A tryptophan on a loop of the target, a bacterial toxin, marked a site otherwise rich in phenylalanines and aliphatic side chains. The binder was a nanobody, and both chains are numbered sequentially, not by an antibody scheme. All structures and effects on binding were computed, not measured.

Target: MRVVKETFGFDWDEGNREKPRSHGLTPEETEEAFFDENKVAFADWKHSAKEQRITLLGKTKKGRLLNITYMIRAKKIRIITARPINRKEVALYEKAA

Starting nanobody: QVQLVETGGGLVQAGGSLRLSCATSGFLSSINWSGWYRQAPGKERELVASILSSGYTEYADSVKGRFTISRDNAKNTISLEMNSLKPDDTAVYYCNIILKSPRAESNWGQGTQVTVSS

The two are predicted to dock like this:
């Protein structure tokens, strides 16, 4: 499973590589959530319309539920923020699961 | 990849109703999230209603209780029923979607004009 994840084209650079670390997450763990078959994605409700930001609720291989905000840039996934899911978001994930 | 075509706009008097439709070129079963946006002249595009594949809906406070979003998988359409329209609802309305595939994208359509006269 490890190698296939990189073919989805994640966009990491110095501007975002450390964002997951503030919550004890590696970039690799953050990427795992995108392969959760039960993931839920929805538009960021309060964002500017210039570029659509997407919120993903997804589970890592170890079972950790994450809230990830990302955008598509040059056909790659660019992660903006990543954090553990909160209580209100658990319901959204479980209803879609 | 997925094309979106909005229809159903028009001119209506305040207090009236319209039903917008969004035809998608893809199957709704591949869509995780759908939303209706609007953009008034000189303003940013804003999300007014959304629906998850689970059926969970959310609405902007300004339209809550007046607008209803729905999906019709058989017709591959996403609809917005708008009741009790106000002049402030005047805008071009657009639909958009988020596919289950995280890299898949949709293009904005031309939108459909809604004009509410007082």
């Amino acid at each position: 499973m490890r190698v296939v994840k990189e073919t989805f084209g994640f966009d990491w650079d110095e501007g975002n590589r450390e964002k997951p670390r503030s919550h004890g997450l590696t970039p690799e763990e953050t990427e795992e959530a995108f392969f959760d078959e039960n993931k839920v994605a929805f538009a960021d409700w309060k964002h500017s319309a210039k570029e659509q930001r997407i919120t993903l609720l997804g589970k890592t291989k170890k079972g950790r539920l994450l809230n990830i905000t990302y955008m598509i840039r040059a056909k790659k996934i660019r992660i903006i923020t990543a954090r553990p899911i909160n209580r209100k978001e658990v319901a959204l994930y479980e209803k879609a699961a | 990849q997925v094309q979106l075509v909005e229809t159903g706009g028009g001119l209506v008097q305040a207090g009236g109703s319209l039903r917008l439709s969004c035809a998608t070129s893809g199957f709704l079963s591949s869509i995780n999230w759908s939303g209706w946006y609007r953009q008034a002249p000189g303003k940013e595009r804003e999300l007014v209603a959304s629906i998850l594949s689970s059926g969970y809906t959310e609405y902007a406070d300004s339209v809550k209780g007046r607008f209803t979003i729905s999906r019709d998988n058989a017709k591959n359409t996403i609809s917005l029923e708008m009741n009790s329209l106000k002049p402030d609802d005047t805008a071009v309305y657009y639909c958009n979607i988020i596919l289950k595939s995280p890299r898949a994208e949709s293009n904005w359509g031309q939108g459909t004009q809604v004009t509410v006269s007082s």

Initially, binder L47 and E58 lay against that tryptophan, W45, while W33, L52 and I98 surrounded target F42. Each mutant was compared with its parent, the best design up to then.

## I98Y/P102L

Predicted binding suffered greatly with I98Y/P102L. In the parent, I98 had rested on target F42, A43 and I54, and P102 on target F34, K39 and I77. The mutant could not be placed reliably, so contacts offered no explanation.

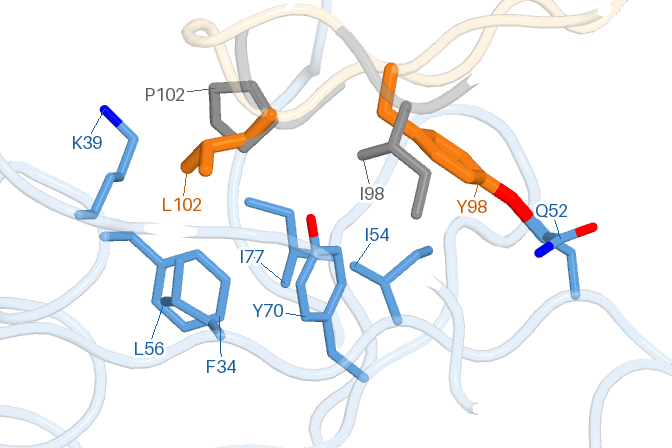
I98Y/P102L near target F34, I54 and I77, with old side chains gray, new ones orange and target residues blue. Only one of the repeated predictions is pictured each time, with dashes for its possible hydrogen bonds; a bond that most other predictions lack is treated as absent in the text.

## S50D/E58K

The S50D/E58K swaps enhanced predicted affinity and were carried forward. S50 had only grazed target W45, whereas D50 packed against it and formed a hydrogen bond, plausibly with the indole NH. K58 stayed against W45, as E58 had. The binder also shifted, and neither swap could be credited alone.

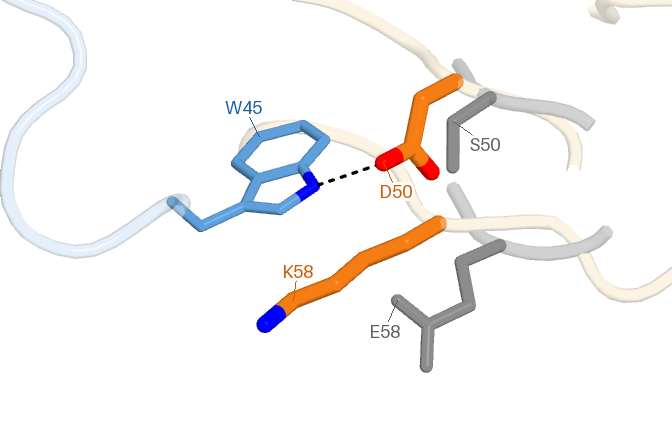
S50D/E58K beside target W45.

## L52Y/P102F

With L52Y/P102F, expected affinity fell steeply. Y52 kept target F42 and added L92, while F102 exchanged target F8 for F35 and K39. However, the binder moved and its I98 left target A43, so the larger rings may have disturbed the fit.

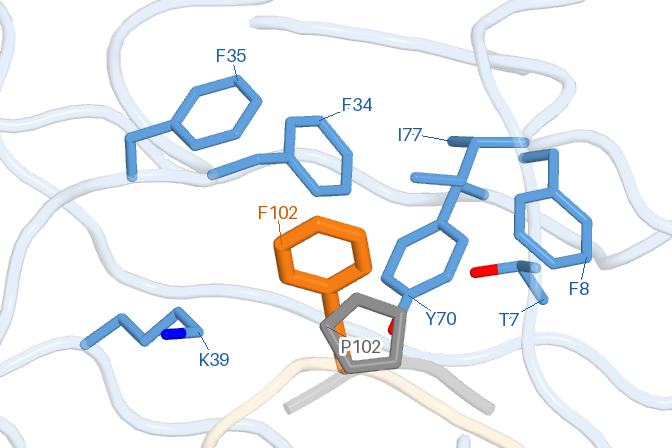
P102F near target F8, F34, F35 and K39.

## G55R/Y56M/P102Q

There was reason to expect stronger binding from G55R/Y56M/P102Q, which became the parent. Neither G55 nor Y56 had held a steady contact. R55 merely brushed target K95, but M56 settled on target L92 and A96, a nonpolar helical surface suited to flexible methionine. Q102 kept target F34 and traded F8 and I77 for F35. In the shifted pose, binder L52 also reached L92.

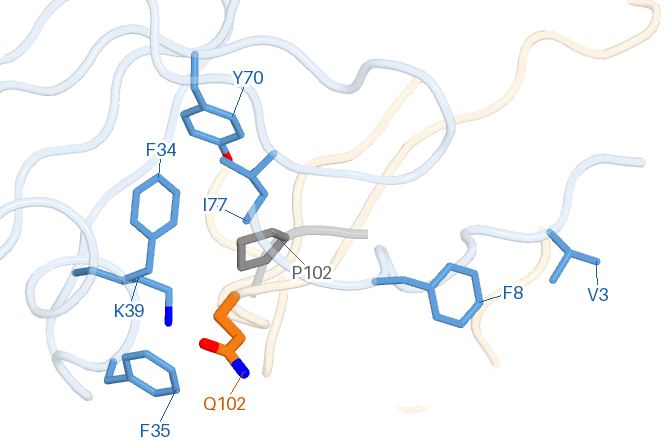
P102Q near target F8, F34, F35 and I77.

## Q102L/E105P

Modelled binding suffered with Q102L/E105P. L102 left target F35 but gained K39, L56 and a backbone hydrogen bond to Y70. P105 lay on target R2 and V4, whereas E105 had touched T7 and I72. This rearrangement of CDR3 did not clearly explain the loss.

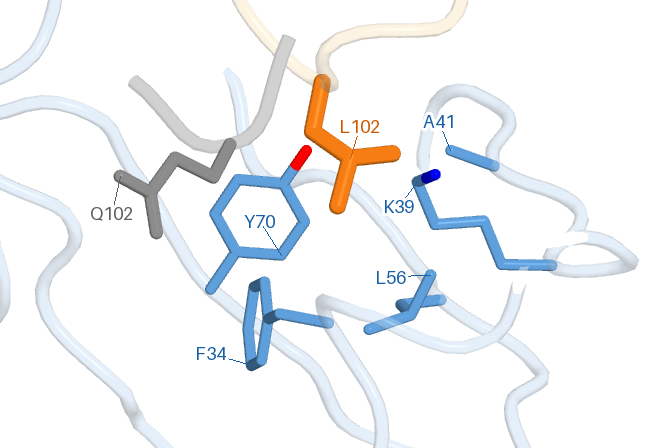
Q102L near target F34, K39, L56 and Y70, with the parent overlaid on the new pose.

## I98Y/S106T

The I98Y/S106T swaps sharply reduced predicted affinity. Y98 retained target A41, F42 and I54 but lost A43, and T106 touched target R2 in place of the serine's hydrogen bond to Q52. Binder L52 also left target L92. Both mutants carrying Y98 had fared badly, suggesting a poor fit for the ring, though it was never tested alone.

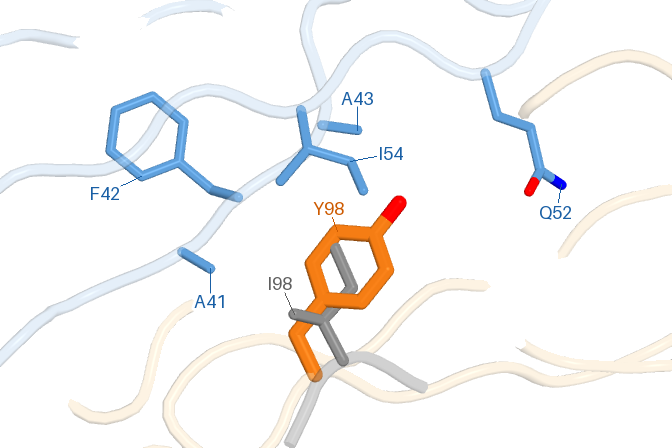
I98Y against target A41, F42, A43 and I54.

## L52Y/R103Q

Affinity was expected to drop substantially with L52Y/R103Q. L52 had nestled among target V40, F42, L92 and A96, with R103 against target E6 and T7. No dependable pose emerged, so crowding by tyrosine remained a conjecture.

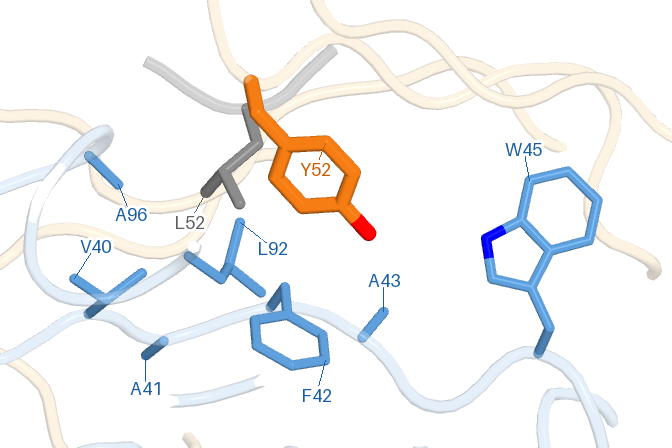
L52Y near target V40, F42, L92 and A96, with the mutant overlaid on the parent's pose.

## N32Q/R103F

Calculation pointed to stronger binding for N32Q/R103F, and both swaps were kept. Q32, longer by one methylene, stayed on target V40 and hydrogen-bonded to the backbone of K39 and A41. As the pose shifted, F103 occupied target F34, K39, L56, Y70 and I77, and its backbone bonded to Y70. This largely hydrophobic patch probably suited a ring better than a charged arginine, although the swaps were not separated.

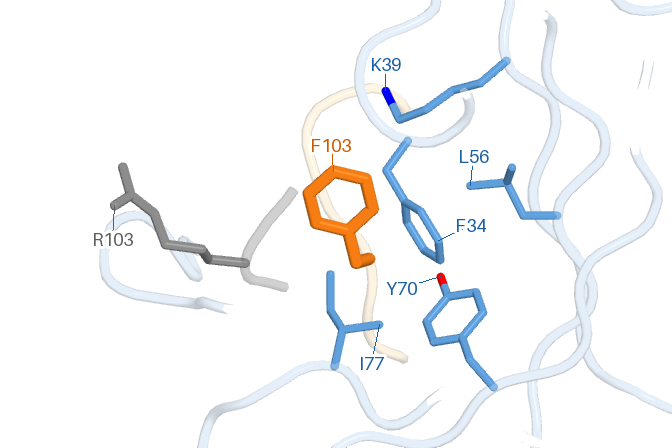
R103F among target F34, K39, L56, Y70 and I77, with the parent overlaid on the new pose.

## S101A

Predicted binding was essentially unaffected by S101A, and the parent stood. The serine had no steady contact and alanine only skimmed target K39, so the hydroxyl apparently mattered little. Binder F103 lost target L56 without evident cost.

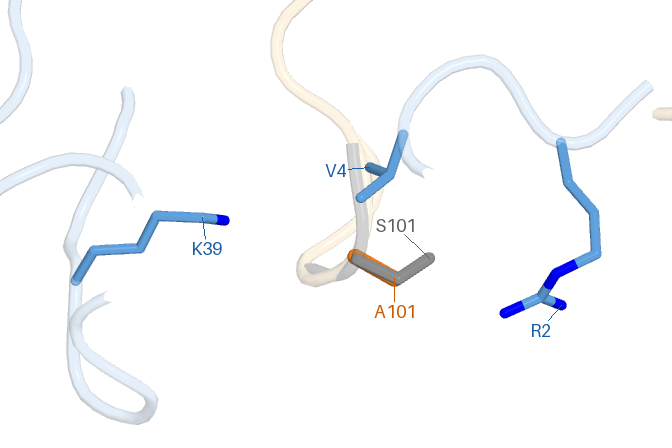
S101A near target R2, V4 and K39.

## Q32Y/Y59I/E105W

The Q32Y/Y59I/E105W swaps greatly reduced computed affinity. Y32 bonded to target K39 but gave up the glutamine's bonds to the target backbone, and I59, like Y59, hardly met target W45. W105 spread over target A43, Q52 and I54, where E105 had simply bonded to Q52. The binder shifted and its L52 lost target V40, L92 and A96, which may have outweighed the new packing.

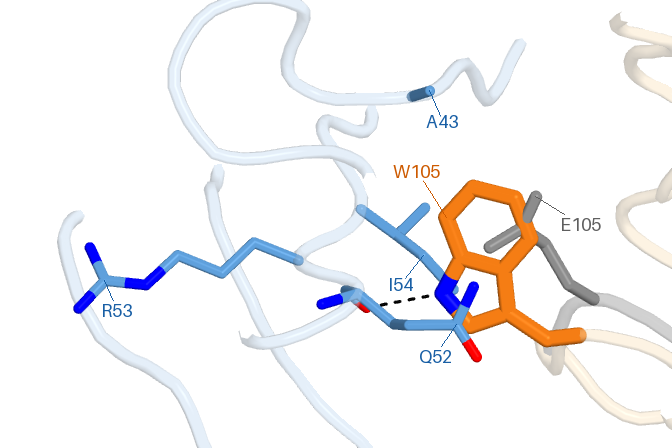
E105W against target A43, Q52 and I54.

## L99F/K100I

With L99F/K100I, a large decrease in affinity was predicted. F99 gained target V4, where leucine had no lasting contact, while I100 packed on target K39 without the former backbone hydrogen bond. Binder L52 lost target L92, and binder F103 lost L56 and its bond to Y70. The added hydrophobic contacts seemed to come at the expense of established ones.

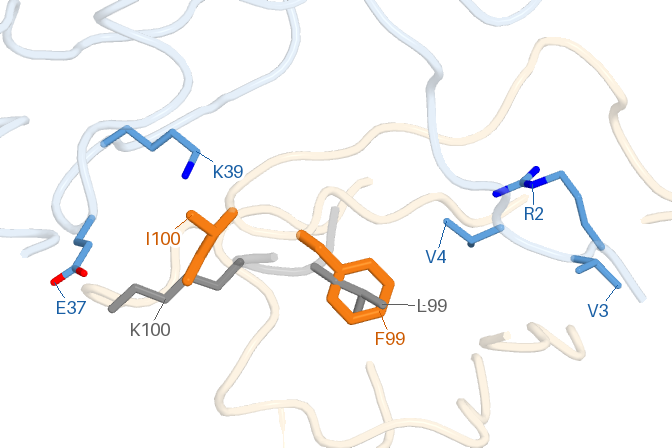
L99F/K100I near target V4 and K39.

## F103Y

F103Y was expected to make binding neither stronger nor weaker, and was not adopted. Tyrosine kept the phenylalanine's target contacts except L56, adding hydrogen bonds to target E6 and the F34 backbone. These brought no evident gain, perhaps because burying polar groups costs them their bonds to water.

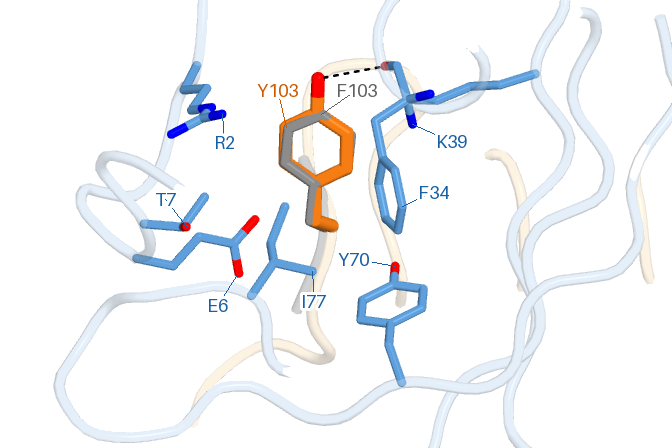
F103Y near target E6, F34, Y70 and I77.

## A104P

Modelled binding improved with A104P, which became the parent. Alanine had touched target I72, whereas proline packed on target K39, A41 and L56 and accepted a backbone hydrogen bond from Y70. Nearby, binder S101 took over the backbone bond to K39 from K100, and binder Y37 bonded to target Q52. Proline probably both filled space and stiffened CDR3 in a favorable shape.

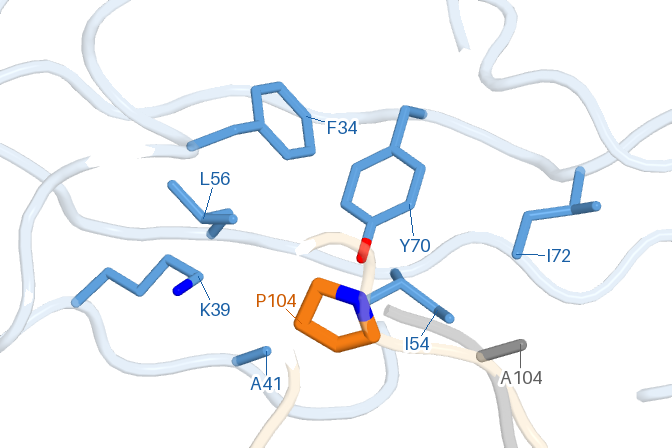
A104P near target K39, A41, L56, Y70 and I72.

## L52I/S53N/N96K

The L52I/S53N/N96K swaps lowered predicted affinity. I52 retained target F42 and L92 but lost V40 and A96. N53 kept the serine's bond to the target A96 backbone, but not its packing. K96 bonded to the target E51 backbone, where N96 had only grazed Q52. The pose moved, breaking the bonds from binder Y37 and S101, so the loss may have had several sources.

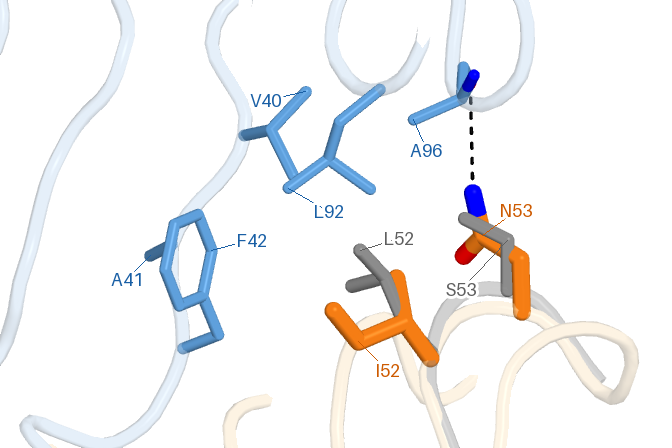
L52I/S53N near target V40, F42, L92 and A96.

## I98L

Expected affinity decreased markedly with I98L. Leucine kept target F42 and I54 and even added A41. Yet binder Q32 lost its bond to the target K39 backbone, and binder L52 and S53 lost their packing and hydrogen bond, respectively, at target A96. Since the two side chains are isomers, shape probably mattered more than hydrophobicity.

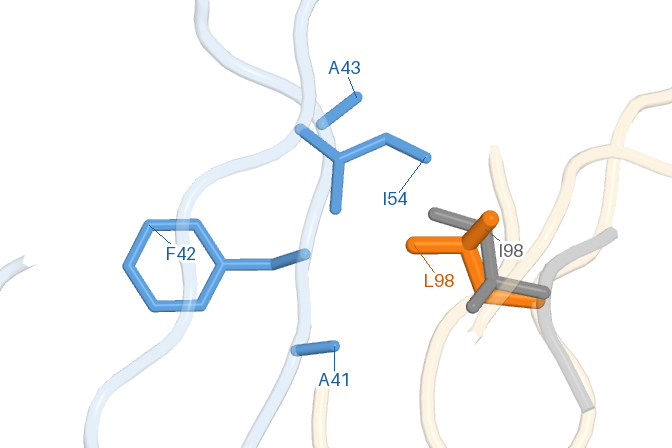
I98L against target A41, F42 and I54.

## F103G/P104D

There was reason to expect far weaker binding from F103G/P104D. F103 had covered target F10, F34 and I77, and P104 target K39, A41 and L56. Their replacements scarcely reached the target, near I72, and the shifted binder lost the bond from S106 to target Q52. Removing both rings probably loosened CDR3 and left the hydrophobic patch unfilled.

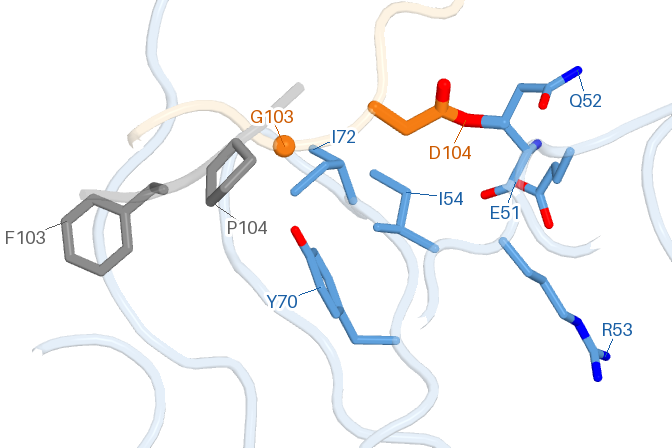
F103G/P104D near target Y70 and I72, with the parent overlaid on the new pose.

## The resulting design

The best design combined N32Q/S50D/G55R/Y56M/E58K/P102Q/R103F/A104P. It was predicted to bind far better than the starting nanobody, with a confidently modelled interface.

Final nanobody: QVQLVETGGGLVQAGGSLRLSCATSGFLSSIQWSGWYRQAPGKERELVADILSSRMTKYADSVKGRFTISRDNAKNTISLEMNSLKPDDTAVYYCNIILKSQFPESNWGQGTQVTVSS

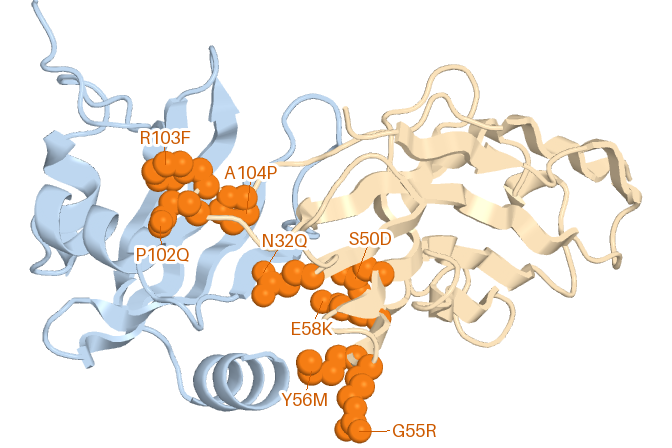
The final complex, with the target pale blue, the binder pale orange and side chains differing from the start as orange spheres.

The predictions favored closely fitted nonpolar side chains: binder I98 on target F42 and I54, L52 among target V40, F42, L92 and A96, and M56 on the neighboring helix. In CDR3, they favored phenylalanine or tyrosine at 103 against target F34 and I77, followed by proline against target A41 and L56. Favored polar contacts ran from binder D50 to target W45 and from binder Q32 to the target backbone. Only the preferences at 98 and 104, and the tolerance at 101 and 103, rested on single swaps.

The predictions argued against replacing binder I98 or L52, even with an isomer, and against stripping the rings from 103 and 104. They also disfavored added bulk that gained local contacts while drawing binder L52 away from the target helix.